# Substitutions in a nanobody designed against a DUF2203 family protein

## The starting design

The starting design was a 112-residue nanobody (VHH), modelled against a largely helical surface of a DUF2203 family protein from a Chloroflexota bacterium. All structures and binding outcomes described here were computed rather than measured.

Target sequence: MPSDLASRIERFAEMAEDLEAYLDERAELVELFIRRELIEDALRAGAELAAADRARLDAADAKLLRRRRRLLRRFPELFEDRPADVPRVYWWWYLDEGPRVREEPVAGAKER

Starting nanobody: EVQLVESGGGLVQAGGSLRLSCVASGIISDDNYMAWYRQPPGNERDWVATIRKTRKYYADSVKGRFTVSRDNAKNTLYLQMNSLEPEDTATYYCWDLNRRIWGQGTLVTVSS

The two are predicted to dock like this:
């Protein structure tokens, strides 16, 4: 039973593909972010994805990450006014804090 | 079949207040993405406010003047509108993203 989840992913991916069109409209970005919440909630509740749907979701997520600086510059209040109780698993709401890019693996050190 | 019915619209003078209601014929819960949109005469539908769980989001044009809320026991979404301006004149629509349904709309006219 993933037809509803697959439909949610398809719609989310379509909106993410048109991010340039949404750069001037806060409302569409808010809707995009909350549609992603619905997908995440289903996945965490145990829904499974076909490989094609997983790939589509991954591509859409990557586009959001690639555009984070533009989103932050265009809609700073969306992130500054973020409600305090937004769960961290909704990482797209936290683009202003960046990923854990500083957690680099320790290079090649030999241990005793 | 679930329907959304808006009410509370009418004619009001600038500076006045109105409270809109959106009653769902089915159960709504905190997981439902509920929103208010408005369509000014001759224009496209614009986002006004969104609520999901405890989180509320507002368009810049209404922030500080409008408040969205929900009473799940009554299956009702509310929009409290204060300090109304002529630019707030529009048909106001309730939207349930989870069910992908719109209400029929309620007209608000703000006279100067």
């Amino acid at each position: 039973m993933p037809s509803d989840l697959a439909s949610r992913i398809e719609r989310f991916a379509e909106m993410a593909e048109d991010l340039e069109a949404y750069l001037d409209e806060r409302a569409e970005l808010v809707e995009l972010f909350i549609r992603r919440e619905l997908i995440e909630d289903a996945l965490r509740a145990g829904a499974e994805l076909a490989a094609a749907d997983r790939a589509r979701l991954d591509a859409a997520d990557a586009k959001l990450l690639r555009r984070r600086r533009r989103l932050l510059r265009r809609f700073p209040e969306l992130f500054e006014d973020r409600p305090a109780d937004v769960p961290r698993v909704y990482w797209w709401w936290y683009l202003d804090e960046g990923p854990r890019v500083r957690e680099e693996p320790v290079a090649g050190a030999k241990e005793r | 079949e679930v329907q959304l019915v808006e009410s509370g619209g009418g004619l009001v003078q600038a500076g006045g207040s109105l409270r809109l209601s959106c009653v769902a014929s089915g159960i709504i819960s905190d997981d439902n993405y509920m929103a208010w949109y408005r369509q000014p005469p001759g224009n496209e539908r614009d986002w006004v406010a969104t609520i999901r769980k405890t989180r509320k989001y507002y368009a810049d044009s209404v922030k500080g003047r409008f408040t969205v809320s929900r009473d799940n026991a009554k299956n009702t979404l509310y929009l409290q509108m204060n300090s109304l301006e002529p630019e707030d004149t529009a048909t106001y629509y309730c939207w349930d993203l989870n069910r992908r349904i719109w209400g029929q709309g309620t007209l608000v006219t703000v006279s100067s």

Numbering is sequential along each chain and follows no antibody scheme. Residues belong to the nanobody unless labelled as the target's.

In CDR2, Arg52 formed salt bridges with target Glu37 and Asp41, Arg55 also paired with target Glu37, and Tyr57 lay against target Val30, Ile34, Pro83 and Trp93. Tyr33 in CDR1 rested on target Ile34, and Leu97 in CDR3 on target Arg35 and Leu38. The framework added contacts, including Trp47 with target Ala27 and Val30. Each design was built on, and compared with, the best so far, termed the baseline.

## p.Arg52Phe and p.Tyr57Phe

Versus the baseline, the design with p.Arg52Phe and p.Tyr57Phe was predicted to bind better. Position 52 exchanged its salt bridges for packing against target Ile34, Glu37 and Leu38, while neighbouring Lys53 gained a bridge to target Glu37. Phe57, lacking the hydroxyl, left target Ile34 and reached target Leu78. The rings plausibly suited this hydrophobic surface, although their contributions could not be separated. Both were carried forward.

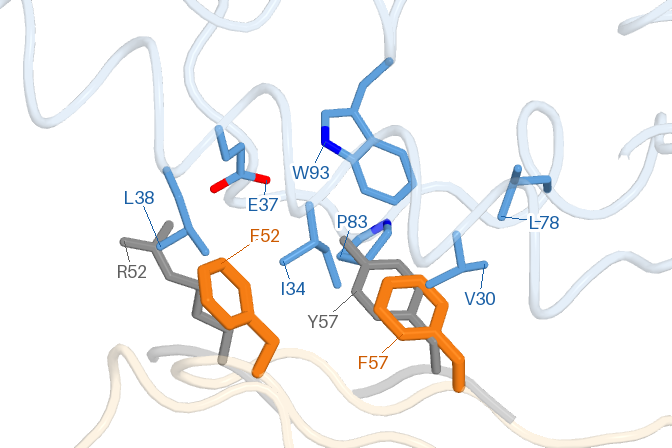
Substitutions p.Arg52Phe and p.Tyr57Phe (old side chains gray, new orange) beside target Val30, Ile34, Glu37, Leu38, Leu78 and Trp93 (blue). The close-ups each come from a single predicted structure, whose polar contacts are dashed; the description keeps to bonds found in a majority of the models.

## p.Arg55Asn

The CDR2 substitution p.Arg55Asn was evaluated, and the prediction was strongly unfavorable. Arg55 had bridged to target Glu37 while lying against target Pro83 and Val86. The short, neutral asparagine could probably do neither job, and the nanobody could no longer be placed reliably.

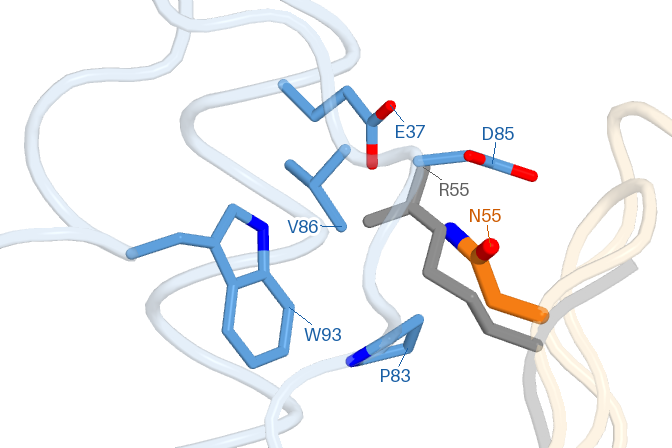
Substitution p.Arg55Asn with target Glu37, Pro83 and Val86.

## p.Asn98Glu

In CDR3, p.Asn98Glu rendered the nanobody a more potent binder in the prediction. Asn98 had only grazed target Leu38. The longer glutamate settled against it and formed a salt bridge with target Arg8, suggesting that both reach and negative charge helped. It joined the baseline.

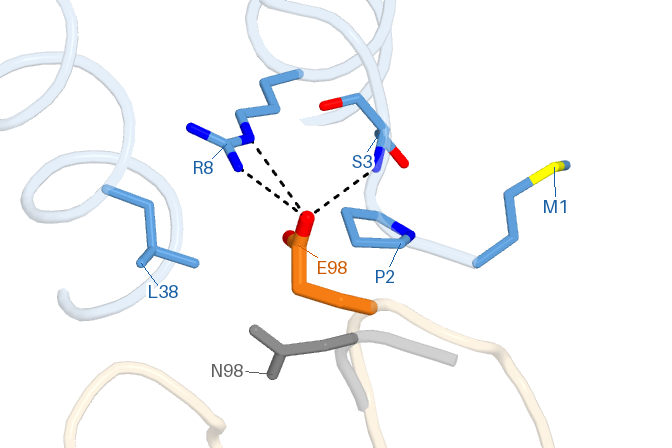
Substitution p.Asn98Glu with target Arg8 and Leu38.

## p.Lys53Gln

In terms of predicted binding, p.Lys53Gln made the design far inferior to the baseline. This CDR2 lysine had bridged target Glu37 and Asp41 and hydrogen-bonded to target Tyr90. Glutamine held no persistent contact, and Phe52 lost touch with target Glu37. Polarity without charge was apparently insufficient at this acidic site.

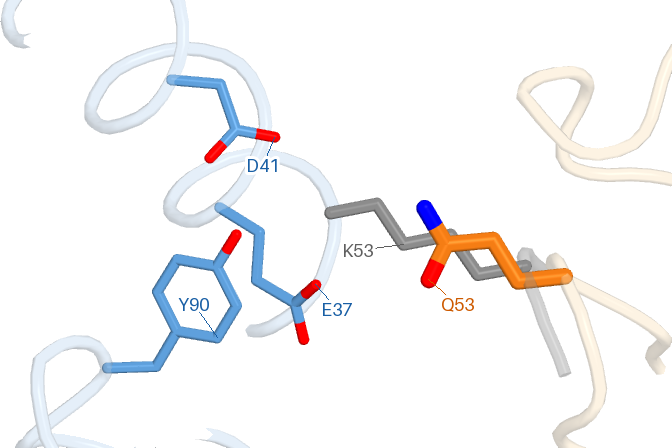
Substitution p.Lys53Gln with target Glu37, Asp41 and Tyr90.

## p.Arg55Asn and p.Glu98His

Together, p.Arg55Asn and p.Glu98His sharply reduced predicted binding. They removed the side chains that had bridged to target Glu37 and Arg8, and no dependable binding geometry emerged. Since p.Arg55Asn had been comparably damaging alone, the effect of histidine remained unknown.

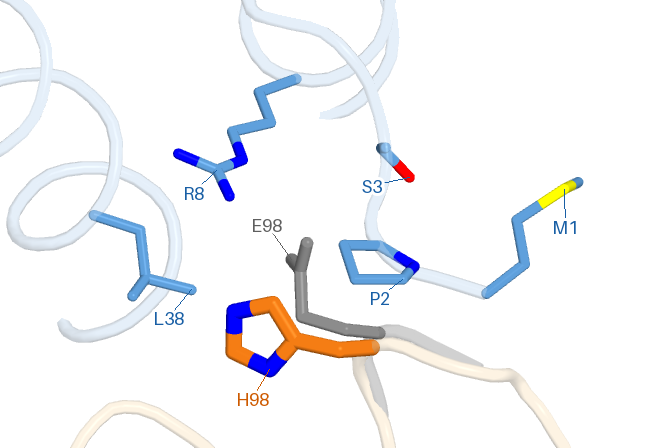
Substitution p.Glu98His, overlaid on the earlier design's pose, with target Arg8 and Leu38.

## p.Thr54Arg

For p.Thr54Arg in CDR2, predicted binding was essentially flat. Threonine and arginine alike merely brushed target Asp85, so the added charge yielded no salt bridge, and Phe57 lost its contact with target Leu78. The baseline kept threonine.

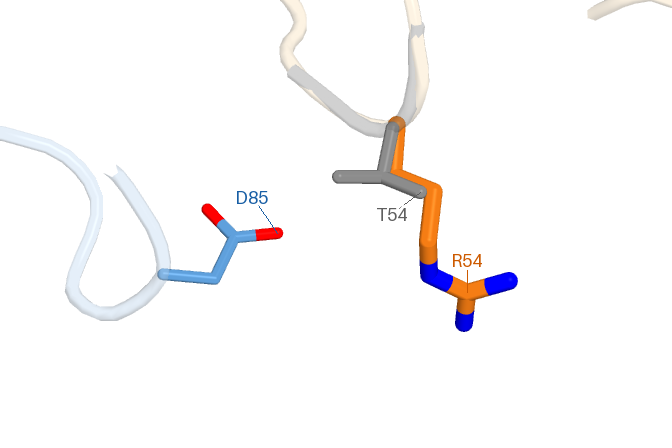
Substitution p.Thr54Arg with target Asp85.

## p.Lys53Asn and p.Tyr58Trp

Relative to the baseline, the design with p.Lys53Asn and p.Tyr58Trp was predicted to bind far worse. Asn53 lost the lysine's bonds to target Glu37, Asp41 and Tyr90. Trp58, also in CDR2, retained the hydrogen bond to target Arg26, which came from the backbone. The resemblance to p.Lys53Gln made the missing charge the likelier cause, though tryptophan was not tested alone.

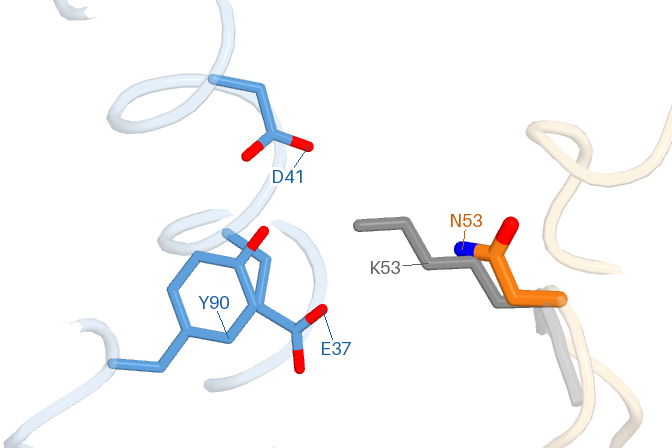
Substitution p.Lys53Asn with target Glu37, Asp41 and Tyr90.

## p.Phe52Leu

When p.Phe52Leu was assessed, the computed effect on binding was strongly unfavorable. Leucine preserved hydrophobicity but lacked the flat ring that had covered target Ile34, Glu37 and Leu38, and the complex could not be modelled with confidence. Shape appeared to matter here.

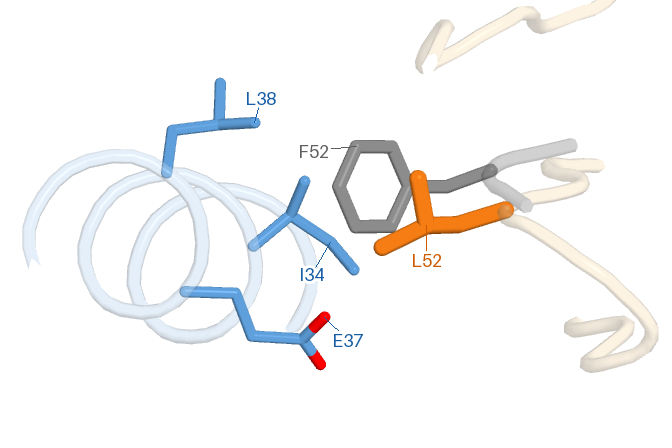
Substitution p.Phe52Leu with target Ile34, Glu37 and Leu38.

## p.Phe57Met and p.Arg100Gln

The combination of p.Phe57Met and p.Arg100Gln left the nanobody less potent in the prediction. Methionine kept target Val30 but lost target Leu78 and Trp93. In CDR3, Gln100 removed a positive charge near target Arg11 and just reached target Arg35. The lost packing may have outweighed any relief of repulsion, but neither substitution was isolated.

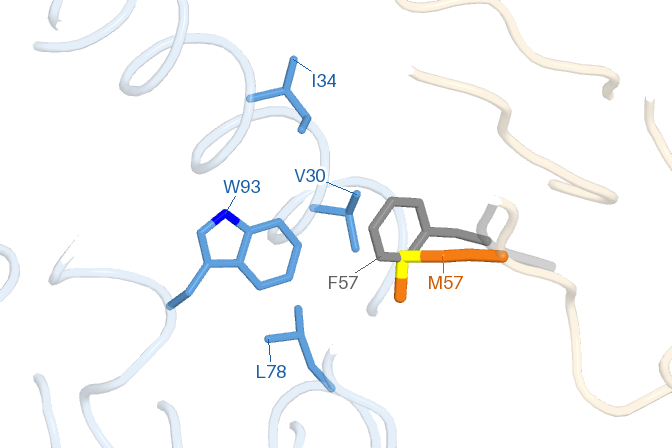
Substitution p.Phe57Met with target Val30, Leu78 and Trp93.

## p.Arg55Leu

With p.Arg55Leu, the design was computed to be an inferior binder to the baseline. Leucine kept target Pro83 and exchanged target Val86 for Trp93, but could not bridge to target Glu37. The penalty was smaller than with asparagine, suggesting that nonpolar contact supplied part of the arginine's value.

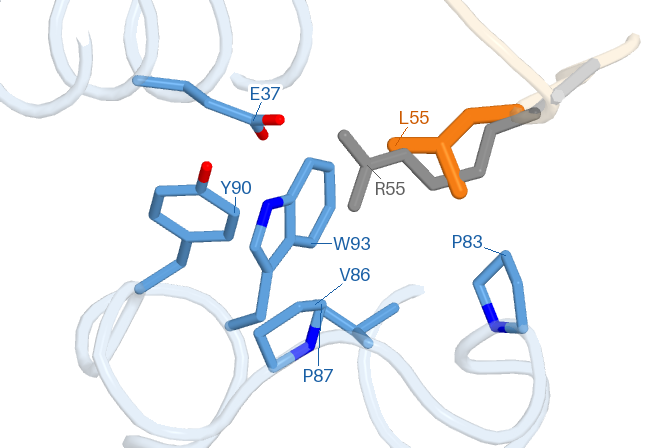
Substitution p.Arg55Leu with target Glu37, Pro83, Val86 and Trp93.

## p.Phe52Ser

The effect of p.Phe52Ser was to reduce predicted binding greatly. No reliable placement was found, presumably because a small, polar serine could not replace the ring against target Ile34, Glu37 and Leu38.

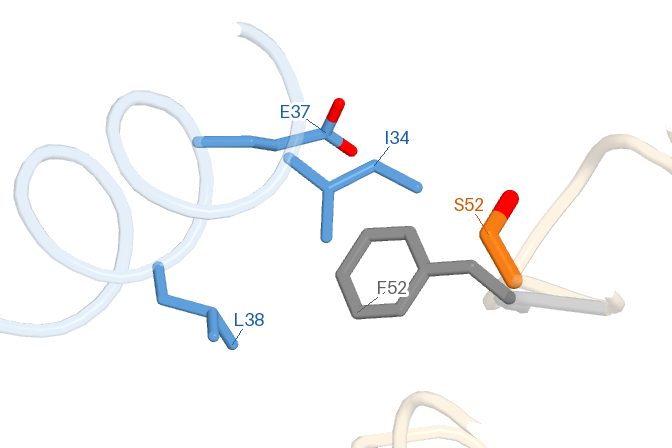
Substitution p.Phe52Ser, overlaid on the earlier design's pose, with target Ile34, Glu37 and Leu38.

## p.Phe52Met and p.Arg55Asn

For p.Phe52Met with p.Arg55Asn, predicted binding was steeply down. Two side chains that had met target Glu37 were replaced at once, and the model's orientation became uncertain. Asparagine alone had produced such a result, so this design said little about methionine.

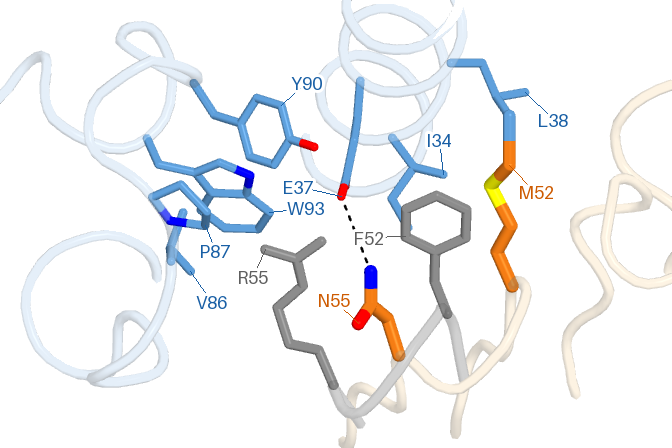
Substitutions p.Phe52Met and p.Arg55Asn with target Ile34, Glu37, Leu38 and Val86.

## p.Tyr33Phe and p.Phe52Ala

Against the baseline, the design with p.Tyr33Phe and p.Phe52Ala was expected to bind far worse. Phe33 kept the tyrosine's contacts with target Glu31 and Ile34, whereas Ala52 retained target Ile34 but lost target Glu37 and Leu38. Phe57 also left target Leu78, although Leu97 gained a backbone hydrogen bond to target Arg35. Truncation at position 52 was the more probable cause.

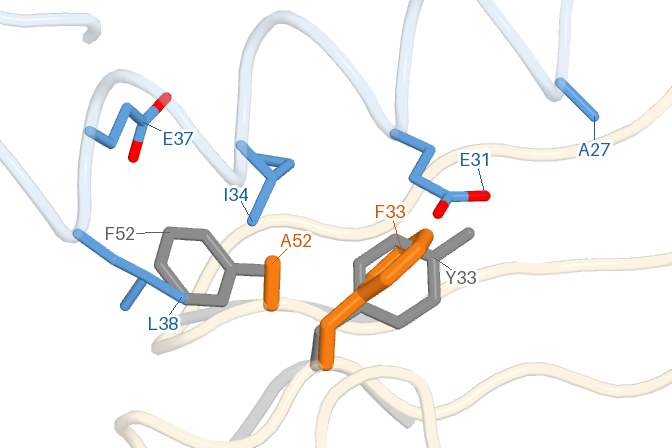
Substitutions p.Tyr33Phe and p.Phe52Ala with target Glu31, Ile34, Glu37 and Leu38.

## p.Thr54Leu and p.Arg55Ile

The pair p.Thr54Leu and p.Arg55Ile received a strongly unfavorable binding prediction. Leu54 lost the marginal contact with target Asp85. Ile55 touched target Pro83 and Trp93, as leucine had, and likewise lacked the bridge to target Glu37. The contacts did not explain why this design fared worse than p.Arg55Leu.

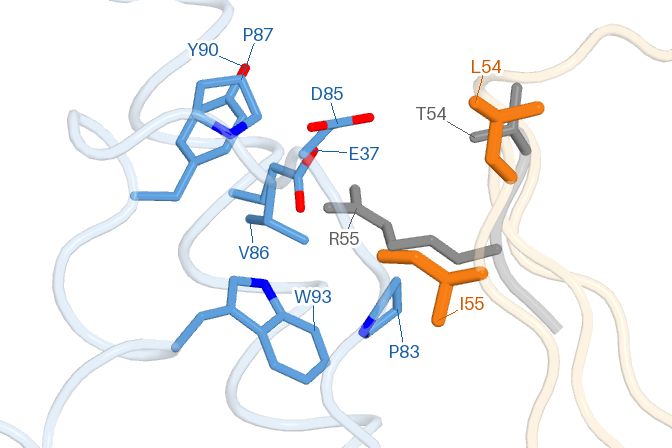
Substitutions p.Thr54Leu and p.Arg55Ile with target Glu37, Pro83, Asp85 and Trp93.

## p.Phe52Lys

Introducing p.Phe52Lys rendered the nanobody a much less potent binder in the model. Although acidic target Glu37 lay nearby, no trustworthy arrangement resulted. With Lys53 and Arg55 already pairing there, another charge probably could not repay the lost cover of target Ile34 and Leu38.

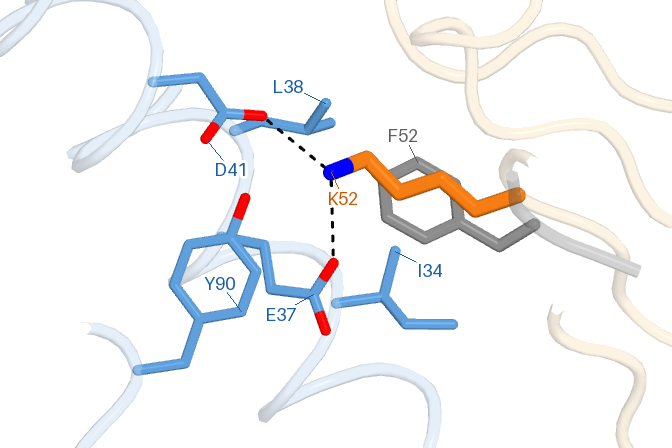
Substitution p.Phe52Lys with target Ile34, Glu37, Leu38 and Asp41.

## p.Phe52Met

On its own, p.Phe52Met made the design far inferior to the baseline in predicted binding. Methionine reached the same target residues as phenylalanine, yet Lys53 lost its bridge to target Glu37, Phe57 left target Leu78, and Arg100 approached the like-charged target Arg35. The rigid ring may therefore have helped position its neighbours.

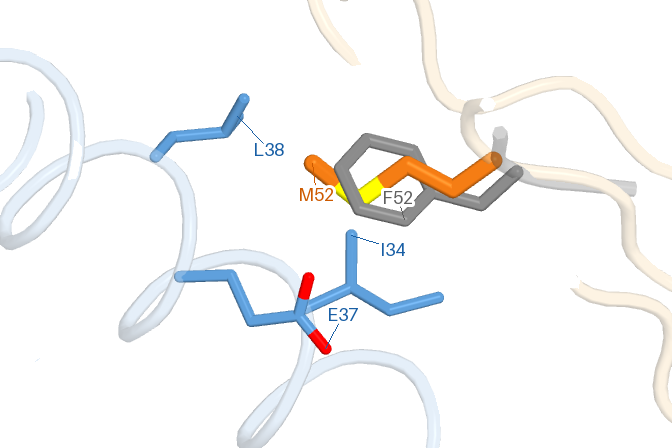
Substitution p.Phe52Met with target Ile34, Glu37 and Leu38.

## p.Tyr33Ala

In CDR1, p.Tyr33Ala boosted predicted binding. Alanine gave up target Glu31 but still touched target Ile34. Leu97 gained a backbone hydrogen bond to target Arg35, and Asp31 no longer lay near the like-charged target Asp41. Removing bulk may have allowed better seating, and alanine was carried forward.

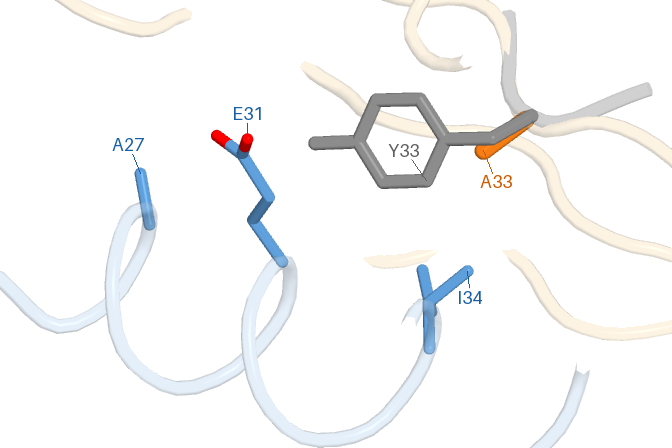
Substitution p.Tyr33Ala with target Ala27, Glu31 and Ile34.

## p.Asp31Leu and p.Arg100Asp

With p.Asp31Leu in CDR1 and p.Arg100Asp in CDR3, predicted binding was up. Asp31 had only skimmed target Leu38, while Arg100 had sat near target Arg11 and Arg35. Neither replacement held a lasting contact. Trp95 gained packing against target Glu31 and Leu97 against target Ile34, though Ala33 lost its contact and Thr54 and Leu97 lost hydrogen bonds. Relief of repulsion was a plausible explanation, but the substitutions were not separated. Both entered the baseline.

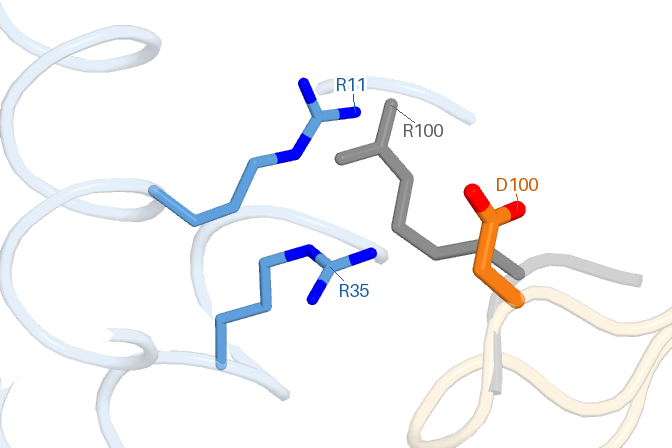
Substitution p.Arg100Asp with target Arg11 and Arg35.

## p.Phe52Thr and p.Phe57Tyr

Compared with the baseline, the design with p.Phe52Thr and p.Phe57Tyr was predicted to bind worse. The nanobody shifted, and both new residues hydrogen-bonded to target Glu37. Thr52 lost target Ile34 and Leu38, while Tyr57 left target Val30 and Leu78 for target Ile34 and Pro83. Lys53 and Arg55 lost their salt bridges, for which the new hydrogen bonds apparently did not compensate.

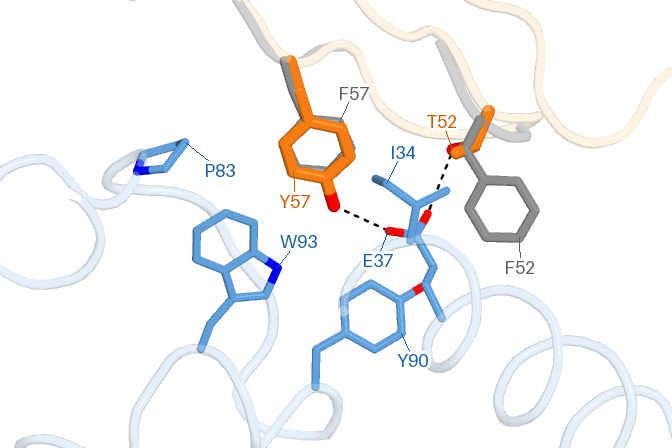
Substitutions p.Phe52Thr and p.Phe57Tyr, with the old binder overlaid on the new pose, beside target Ile34, Glu37, Pro83 and Trp93.

## The resulting design

The best design carried p.Asp31Leu, p.Tyr33Ala, p.Arg52Phe, p.Tyr57Phe, p.Asn98Glu and p.Arg100Asp. It was predicted to bind far better than the start, with a confidently modelled interface.

Final nanobody: EVQLVESGGGLVQAGGSLRLSCVASGIISDLNAMAWYRQPPGNERDWVATIFKTRKFYADSVKGRFTVSRDNAKNTLYLQMNSLEPEDTATYYCWDLERDIWGQGTLVTVSS

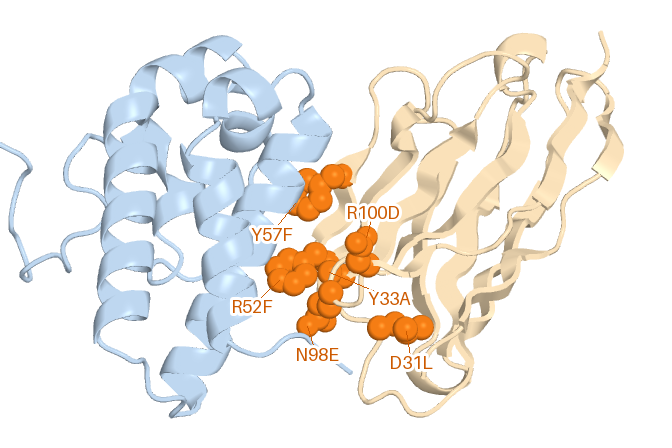
The final complex, with the target pale blue, the binder pale orange and side chains differing from the start as orange spheres.

## What the predictions favored

The predictions favored an interface carried by CDR2, with aromatic rings beside positive charges. Phenylalanine was preferred at position 52, over target Ile34 and Leu38, and, on less direct evidence, at position 57, against target Val30, Leu78 and Trp93. Lys53 served target Glu37, Asp41 and Tyr90, while Arg55 combined a bridge to target Glu37 with nonpolar contact on the Pro83–Val86 loop of the target.

Around this core, Trp47, Trp95 and Leu97 supplied packing, and Asp60 paired with target Arg26. Alanine was favored over tyrosine at position 33. Glutamate suited position 98, although the final model retained only its contact with target Leu38. The changes to avoid were neutralizing position 53 or 55, replacing the ring at position 52 even with another hydrophobic side chain, and, more tentatively, keeping a positive charge at position 100 near the target's arginines.